# Nanobody design against a Terriglobia PilT domain protein

The target is a PilT protein domain protein from Terriglobia, possibly one domain of a longer chain.

Target sequence: MSGPFVLDASLTLSWAFDDEAAPFAVHILRSLETVHAVAPALWPFEVASVLAVAERRGRINTGQQAEFLERLRMLPILIENRPAAWLAQQILPLARRYRLSGYDAAYLELAIREALPLATLDGDLRVAAIEAGVPLIDAQL

Starting nanobody, numbered sequentially along the chain: QVQLVESGGGLVQAGGSLRLSCAASGSLSEYLEVGWYRQAPGKQRELVAAINFLASAVYADSVKGRFTLSRDNAKNTVYLQMNSLKPEDTAVYYCNVFTGVSYWGQGTQVTVSS

A model of the two together, with the target as the first chain:
């Protein structure tokens, strides 16, 4: 992997929890040793939301959350930030066209606008990326 | 700095079993990922198995159902139970931890004879 990529929250959270594409997730995590990721401003809210739910369900305790968040802070994940109303205007047509949630469409929009490949475990987002001509990170282990 | 000590490698007949151990100098609960990689002669190093932050295990397709990765947080040790070994499993097995930077053990040889 030679350059930056768009990182979604589902892939990020797979580093803490079980997931179906785990060899791929390991590859992406290790790539951050040498490249950086970009994520929309939504990303930290999604991460925090999932961790809060996981805590209520007994999957993680507060000490483990603190450790995981501290490790994420050390990774080169850069948050891209734009005026909210402008960004919503860019996202809505993509959500409509590709039948995505606004959250998923935000990742697709960033990948398109910055001409970056997308790393995601979300099936709907992967299909949309292919249809939109956005390269997907495809890892061989 | 993280220090890793691997053990448990050796020579075994096909169909046999081995258990690899990797003791880490720091707490396993502080690592994003802990696992095992292997490298056969003339091949690139490849993932065998890894445990993510909360003890979920990930396996390469070639070892699923035969290898089991586990950890003992009290001993800061991760184990790789290798069953139904095949000659193609012959390689140097490396323990690895990831904190944002990779730390590697020196490797332990596993040789599976036919």
């Amino acid at each position: 992997m030679s350059g930056p990529f768009v990182l979604d929250a589902s892939l990020t959270l797979s580093w803490a929890f079980d997931d179906e594409a785990a060899p791929f997730a390991v590859h992406i995590l290790r790539s951050l040793e040498t490249v950086h990721a970009v994520a929309p401003a939504l990303w930290p809210f999604e991460v925090a939301s999932v961790l809060a739910v996981a805590e209520r369900r007994g999957r993680i305790n507060t000490g483990q959350q603190a450790e995981f968040l501290e490790r994420l802070r050390m990774l080169p994940i850069l948050i891209e930030n734009r005026p909210a109303a402008w960004l919503a205007q860019q996202i809505l047509p993509l959500a409509r066209r590709y039948r995505l949630s606004g959250y998923d469409a935000a990742y697709l929009e960033l990948a398109i606008r910055e001409a970056l490949p997308l790393a995601t475990l979300d099936g709907d987002l992967r299909v949309a990326a292919i249809e939109a001509g956005v390269p997907l990170i495809d890892a061989q282990l | 700095q993280v220090q890793l000590v691997e053990s448990g490698g050796g020579l075994v007949q096909a169909g046999g079993s081995l258990r690899l151990s990797c003791a880490a100098s720091g707490s396993l609960s502080e690592y994003l990922e802990v696992g095992w990689y292997r490298q056969a002669p003339g091949k690139q190093r490849e993932l065998v198995a890894a445990i993510n932050f909360l003890a979920s295990a990930v396996y390469a397709d070639s070892v699923k159902g035969r290898f089991t990765l586990s950890r003992d947080n009290a001993k800061n040790t991760v184990y790789l139970q290798m069953n139904s070994l095949k000659p193609e499993d012959t390689a140097v097995y490396y323990c690895n931890v990831f904190t944002g930077v990779s730390y590697w053990g020196q490797g332990t040889q596993v040789t599976v004879s036919s």

All structures and outcomes here come from computed predictions, and no affinity has been measured.

Step 1. Ala55Gly is predicted to strengthen binding and becomes the incumbent. Neither side of this CDR2 swap makes a lasting contact with the target. Elsewhere, binder Phe53 trades target Gln64 for Arg71, binder Leu54 leaves target Phe17, and a backbone hydrogen bond to target Arg71 passes from binder Glu30 to Ser29. Glycine may let the loop settle more comfortably, but the contacts do not explain the gain.

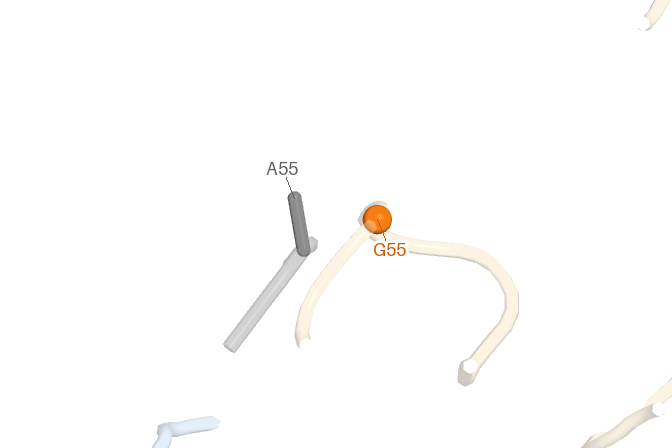
Ala55Gly, with no target residue near enough to draw; close-ups show the old side chain in gray, the new one in orange and target residues in blue. Throughout, dashed lines are the polar contacts of just the one model drawn; the discussion ignores those that don't recur across predictions.

Step 2. Leu32Phe/Phe53Arg/Val101Pro is strongly disfavored by the calculation, and no reliable binding mode emerges. In the incumbent, CDR1 Leu32 rests against target Leu29 and Arg71, Phe53 lies against target Glu67, Phe68 and Arg71, and CDR3 Val101 only grazes target Glu33. Arginine at 53 would put a positive charge near target Arg71, a plausible cost, though any of the three mutations could be responsible.

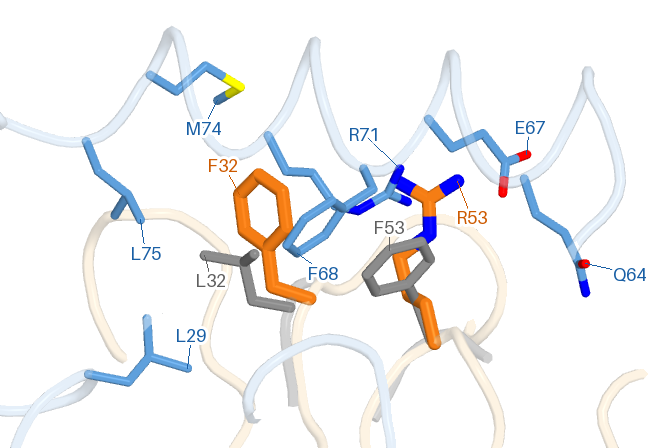
Leu32Phe and Phe53Arg, overlaid on the earlier design's pose, with target Leu29, Glu67, Phe68, Arg71 and Leu75.

Step 3. Leu54Lys is expected to hurt binding badly. This CDR2 leucine sits against target Ala16 and Gln64, whereas the lysine variant cannot be placed with confidence. As the only mutation, it suggests that the site needs nonpolar contact and accommodates a charged amine poorly.

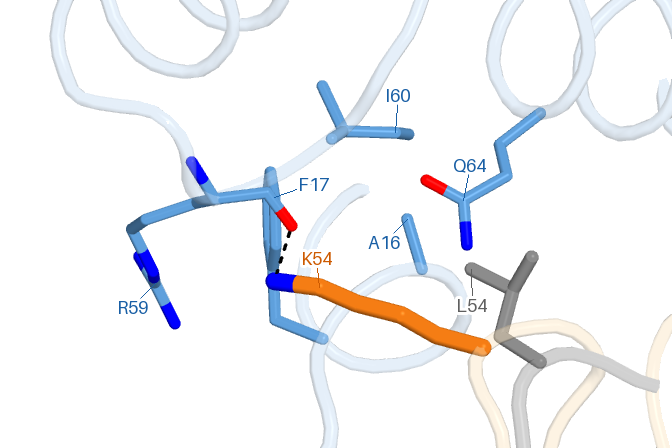
Leu54Lys with target Ala16, Phe17, Arg59, Ile60 and Gln64.

Step 4. Glu30Gln/Leu54Trp is predicted to weaken binding sharply, again leaving the pose uncertain. CDR1 Glu30 has only marginal contact with target Arg71, so suspicion falls more on position 54. Tryptophan is hydrophobic but may be too bulky for leucine's place beside target Ala16 and Gln64. The pair does not separate the two effects.

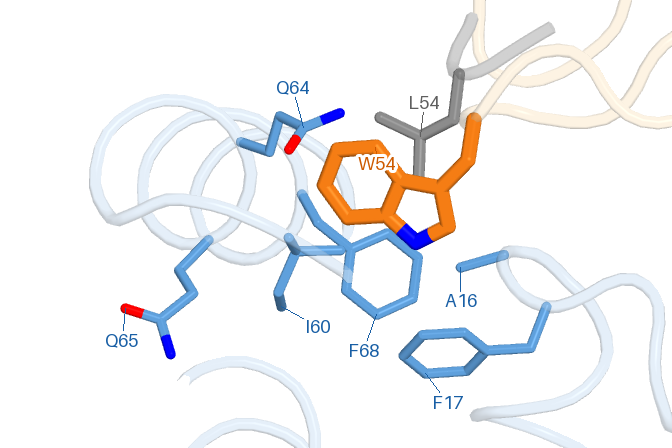
Leu54Trp with target Ala16, Phe17, Ile60, Gln64 and Phe68.

Step 5. The calculation favors Ser56Gly/Val58Ala, and both CDR2 mutations are carried forward. Position 56 stays peripheral, brushing target Asp18 and Ala21 instead of Ala16 and Asp18. Val58 contacts target Ala22, Pro23 and Val26, while the smaller alanine meets Ala21, Ala22 and Pro23. Binder Ala50 picks up target Val26, binder Leu32 gains target Phe68, and the bond to target Arg71 returns from binder Ser29 to Glu30. Binder Asn52 loses its hydrogen bonds to the backbone of target Trp15 and Ala16. Smaller side chains may let CDR2 fit the target's Asp18–Ala22 loop better, although neither mutation is tested alone.

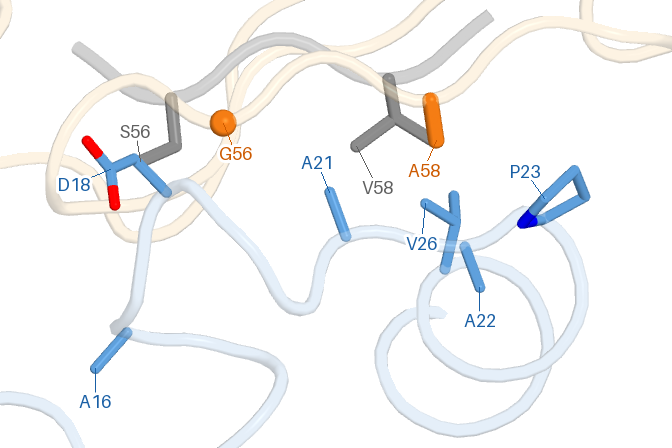
Val58Ala and Ser56Gly with target Ala16, Asp18, Ala21, Ala22, Pro23 and Val26.

Step 6. Gly56Lys is disfavored by the calculation. Lysine makes fuller contact with target Asp18 than glycine does, and the charges look complementary, but no salt bridge is seen. The pose shifts, and the links from binder Glu30, Leu32 and Ala50 to target Arg71, Phe68 and Val26, respectively, disappear. Making room for a long side chain seems to cost more than the local contact returns.

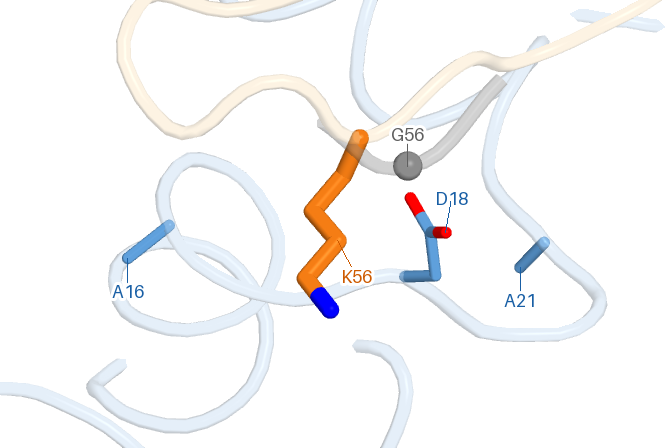
Gly56Lys with target Ala16, Asp18 and Ala21.

Step 7. Leu32Thr/Phe53Tyr/Phe98Glu is expected to do serious harm, and the model finds no dependable pose. In the incumbent, Leu32 contacts target Leu29, Phe68, Arg71 and Leu75, and Phe53 covers target Ala16, Gln64, Glu67 and Phe68. CDR3 Phe98 lies across target Leu29, Arg30 and Glu33. Each replacement adds polarity, and Glu98 would also bring a negative charge near target Glu33. Loss of hydrophobic contact is a likely cause, but it cannot be assigned to one position.

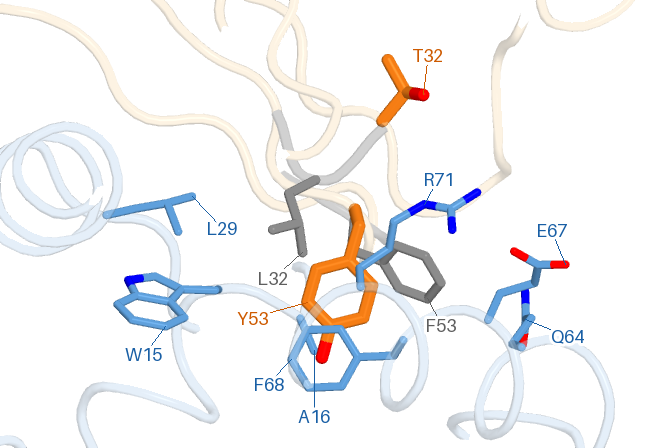
Phe53Tyr and Leu32Thr, overlaid on the earlier design's pose, with target Trp15, Ala16, Leu29, Phe68 and Arg71.

Step 8. With Leu54Asn, predicted binding is much weaker. Leu54 now nestles among target Ala16, Phe17, Ile60 and Gln64 and forms a main-chain hydrogen bond with Ala16, whereas the asparagine variant has no trustworthy placement. Asparagine is close to leucine in size and uncharged, so together with the lysine result this points to a need for a hydrophobic side chain.

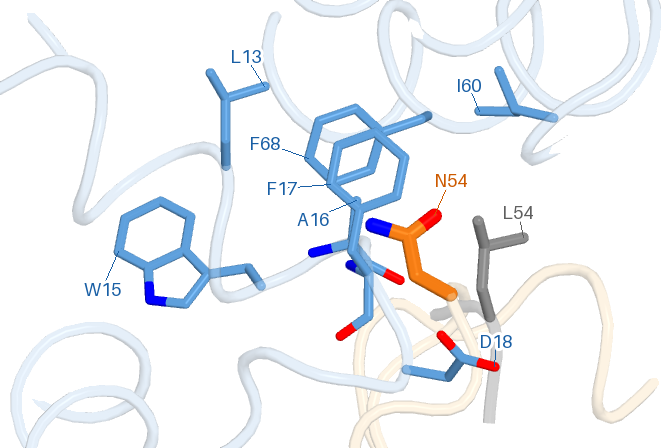
Leu54Asn, overlaid on the earlier design's pose, with target Ala16, Phe17, Ile60 and Phe68.

Step 9. Leu32Trp/Glu33Leu/Thr99Leu is expected to help and becomes the incumbent. Trp32 keeps leucine's partners, adds target Trp15 and Leu72, and hydrogen-bonds to the Trp15 backbone. In CDR1, Glu33 contacts target Val26 and Leu29, while its leucine replacement contacts Leu29 and Arg30. In CDR3, Leu99 reaches target Arg71 and Met74, where threonine has no persistent partner. Nearby contacts also rearrange, with binder Phe53 gaining target Arg71 and binder Ala50 losing target Val26. More nonpolar contact and the removal of a charge beside target Leu29 could both contribute, so the credit stays with the set.

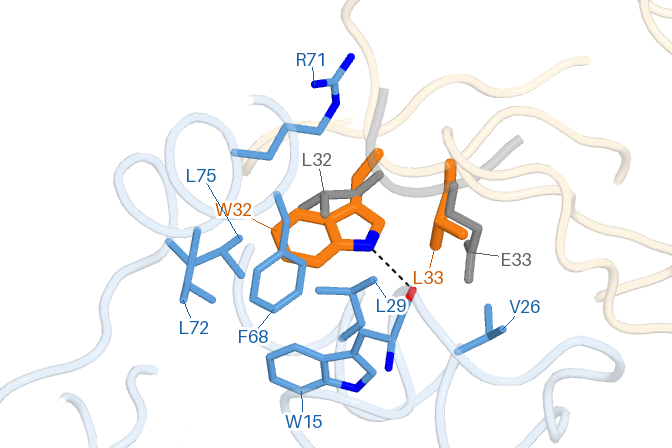
Leu32Trp and Glu33Leu with target Trp15, Val26, Leu29, Phe68, Arg71, Leu72 and Leu75.

Step 10. Leu33Asn/Phe53Trp/Ala57Leu is heavily disfavored by the calculation. Trp53 retains phenylalanine's contacts and adds a hydrogen bond to target Glu67. However, Asn33 only skims target Val26 and Leu29, in place of leucine's firm contact with Leu29 and Arg30. In CDR2, Leu57 lacks the main-chain hydrogen bond between Ala57 and target Ala21, and binder Leu54 also loses target Phe17. These losses may outweigh the new bond.

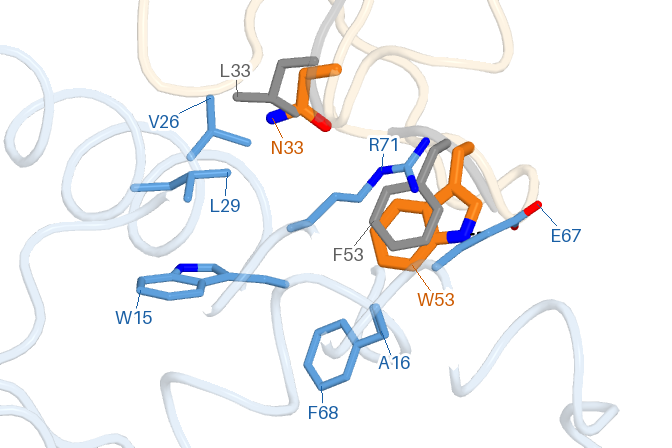
Phe53Trp and Leu33Asn with target Ala16, Val26, Leu29, Glu67, Phe68 and Arg71.

Step 11. Trp32Leu/Phe53Asn/Ala58Val is predicted to weaken binding greatly, with no credible pose. It removes the large ring at 32, takes the Phe53 ring off target Ala16, Glu67, Phe68 and Arg71, and enlarges the side chain beside target Ala21. Leu32 and Val58 both occur in earlier, well-defined complexes, which makes the small, polar Asn53 the leading suspect without isolating it.

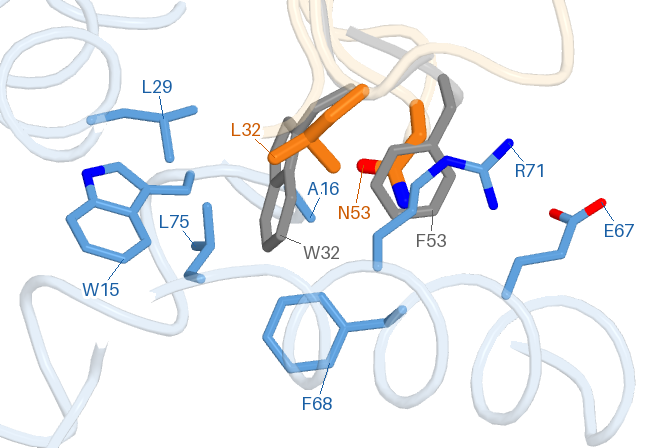
Trp32Leu and Phe53Asn, overlaid on the earlier design's pose, with target Trp15, Ala16, Leu29, Glu67, Phe68 and Arg71.

Step 12. The calculation strongly disfavors Trp32Ser/Asn96Gln/Leu99Tyr and cannot settle on a pose. Serine is too small to cover the surface that Trp32 occupies around target Leu29, Phe68 and Leu75. Lengthening CDR3 Asn96 may disturb its hydrogen bond to target Arg30, and tyrosine may fit less well than leucine beside target Arg71 and Met74. Their separate contributions are unknown.

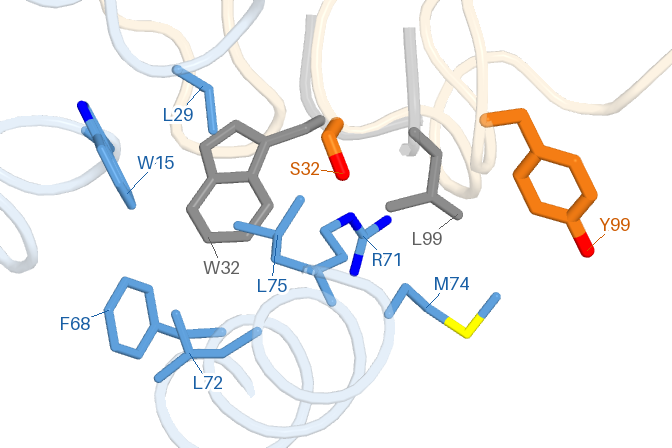
Trp32Ser and Leu99Tyr, overlaid on the earlier design's pose, with target Trp15, Leu29, Phe68, Arg71, Met74 and Leu75.

Step 13. Ala57Met/Phe98Pro is expected to hurt considerably. Met57 loses the main-chain bond with target Ala21 and only brushes target Asp19. Of Phe98's partners on the target, Leu29, Arg30, Glu33 and Leu75, proline keeps just Arg30. Binder Leu33 and Tyr37 stop resting against that arginine, and binder Trp32 loses its hydrogen bond. Binder Leu99 makes new contacts with target Leu29 and Glu33, but these apparently cannot offset the losses in CDR2 and CDR3.

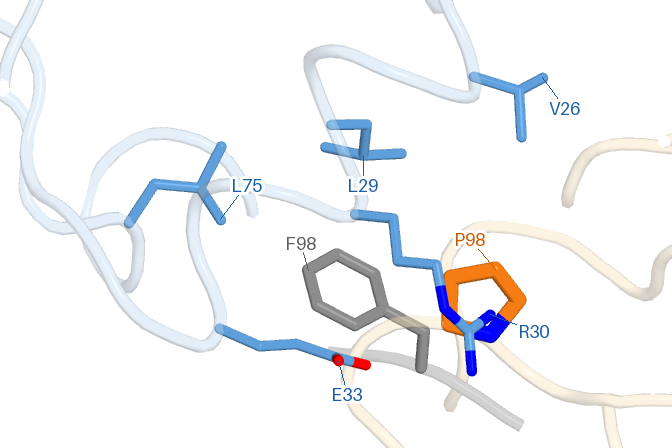
Phe98Pro with target Val26, Leu29, Arg30, Glu33 and Leu75.

Step 14. Glu30Ala/Trp32Leu/Leu99Ser is predicted to strengthen binding, and the new incumbent keeps all three mutations. Position 30 remains marginal, near target Glu67 and Arg71. Leu32 gives up target Trp15 and Leu72 but holds Leu29, Phe68, Arg71 and Leu75. Ser99 only grazes target Arg71 and Leu75, losing leucine's contact with Met74. Meanwhile binder Leu33 and Ala50 gain target Val26, and binder Asn52 moves a hydrogen bond from the target's Trp15 backbone to that of Ser14. Less bulk may allow better seating, though the contacts do not clearly explain the gain. Trp32 and Leu99 are evidently dispensable in this setting, while Leu33 persists from step 9.

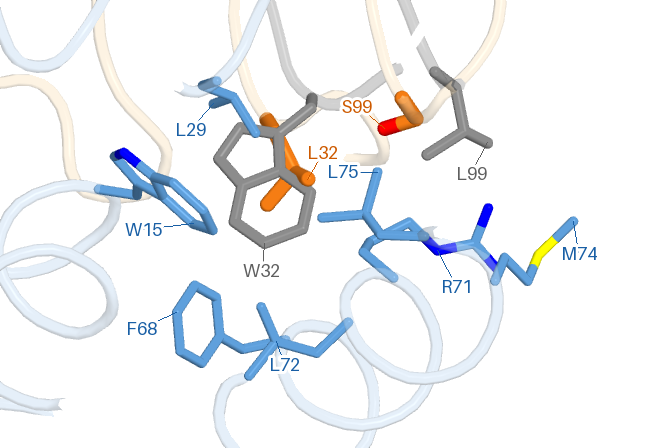
Trp32Leu and Leu99Ser with target Trp15, Leu29, Phe68, Arg71, Met74 and Leu75.

Step 15. Predicted binding falls steeply with Phe53Tyr/Ala57Pro/Val101Thr. Tyr53 adds a hydrogen bond to target Glu67 but leaves target Ala16, while position 101 still has only slight contact with target Glu33. Pro57 loses the main-chain bond with target Ala21. CDR2 rearranges as well: Gly55 and Gly56 form new backbone bonds, but Asn52 loses its bond to target Asp18 and Leu54 trades target Ala16 for Gln64. Leucine, methionine and proline at 57 all accompany loss of the Ala21 bond, suggesting that alanine suits this spot, although other mutations are present each time.

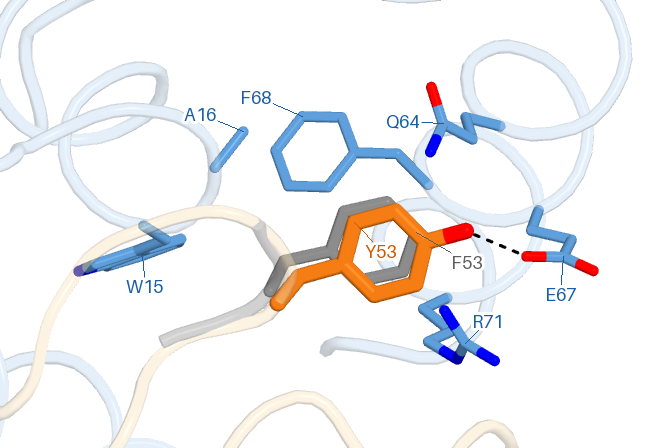
Phe53Tyr with target Trp15, Ala16, Gln64, Glu67, Phe68 and Arg71.

Step 16. Phe53Met is predicted to weaken binding. Methionine still contacts target Glu67 and Phe68, but loses Ala16, Gln64 and the main-chain bond with Trp15. Binder Asn52 also loses its bond to target Ser14, despite new contacts from binder Leu54 and Ala57. This single mutation suggests that phenylalanine's flat ring fits better than a flexible hydrophobic chain.

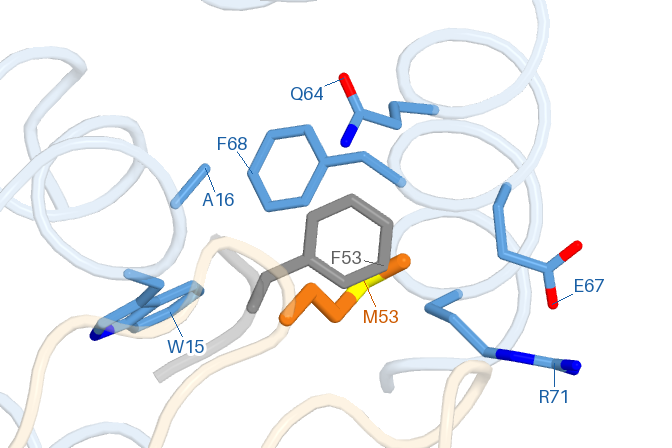
Phe53Met with target Trp15, Ala16, Gln64, Glu67, Phe68 and Arg71.

The best design overall is the one from step 14, which the calculation favors over the start by a large margin and models with a confident interface. Its net mutations are Glu30Ala/Glu33Leu/Ala55Gly/Ser56Gly/Val58Ala/Thr99Ser.

Final sequence: QVQLVESGGGLVQAGGSLRLSCAASGSLSAYLLVGWYRQAPGKQRELVAAINFLGGAAYADSVKGRFTLSRDNAKNTVYLQMNSLKPEDTAVYYCNVFSGVSYWGQGTQVTVSS

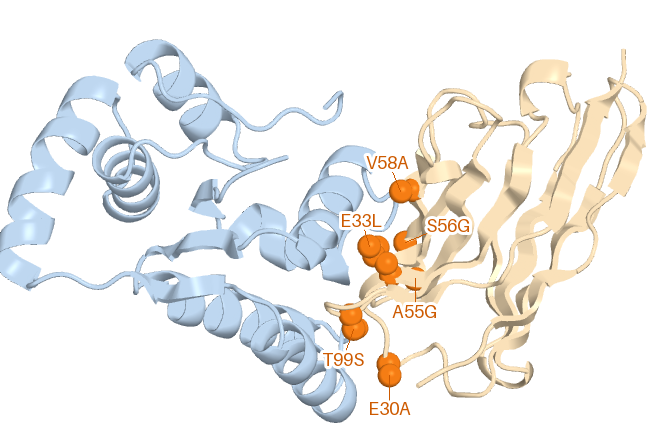
The final complex, with the target in pale blue, the binder in pale orange and side chains that differ from the start as orange spheres.

The predictions favor a binder that covers the target's helical surface with well-fitted hydrophobic side chains. Binder Leu32, Leu33 and Phe98 surround target Leu29, while framework Leu47 and CDR2 Ala50 meet target Val26. Position 32 can also hold tryptophan. Binder Phe53 lies against target Ala16 and Phe68, and binder Leu54 against Ala16, Phe17 and Ile60. Single mutations support these last two best, favoring phenylalanine over methionine at 53 and leucine over polar or charged residues at 54.

Polar contacts complete the modelled interface. Binder Tyr37, Asn96 and Ser102 hydrogen-bond to target Arg30, with Ser102 also engaging target Glu33 and framework Trp104 resting against the arginine. Binder Asn52 bonds to the target's backbone at Ser14 and Asp18. Most of these positions are never varied, so their role is inferred from the structure.

Along the target's Asp18–Ala22 loop, the predictions favor small residues: glycine at binder positions 55 and 56, and alanine at 57 and 58. They disfavor lysine at 56 and variants that put small polar residues at 32, 33 or 53, remove the ring at 98, or replace Ala57. An extra hydrogen bond to target Glu67 does not appear to make up for disturbing this fit.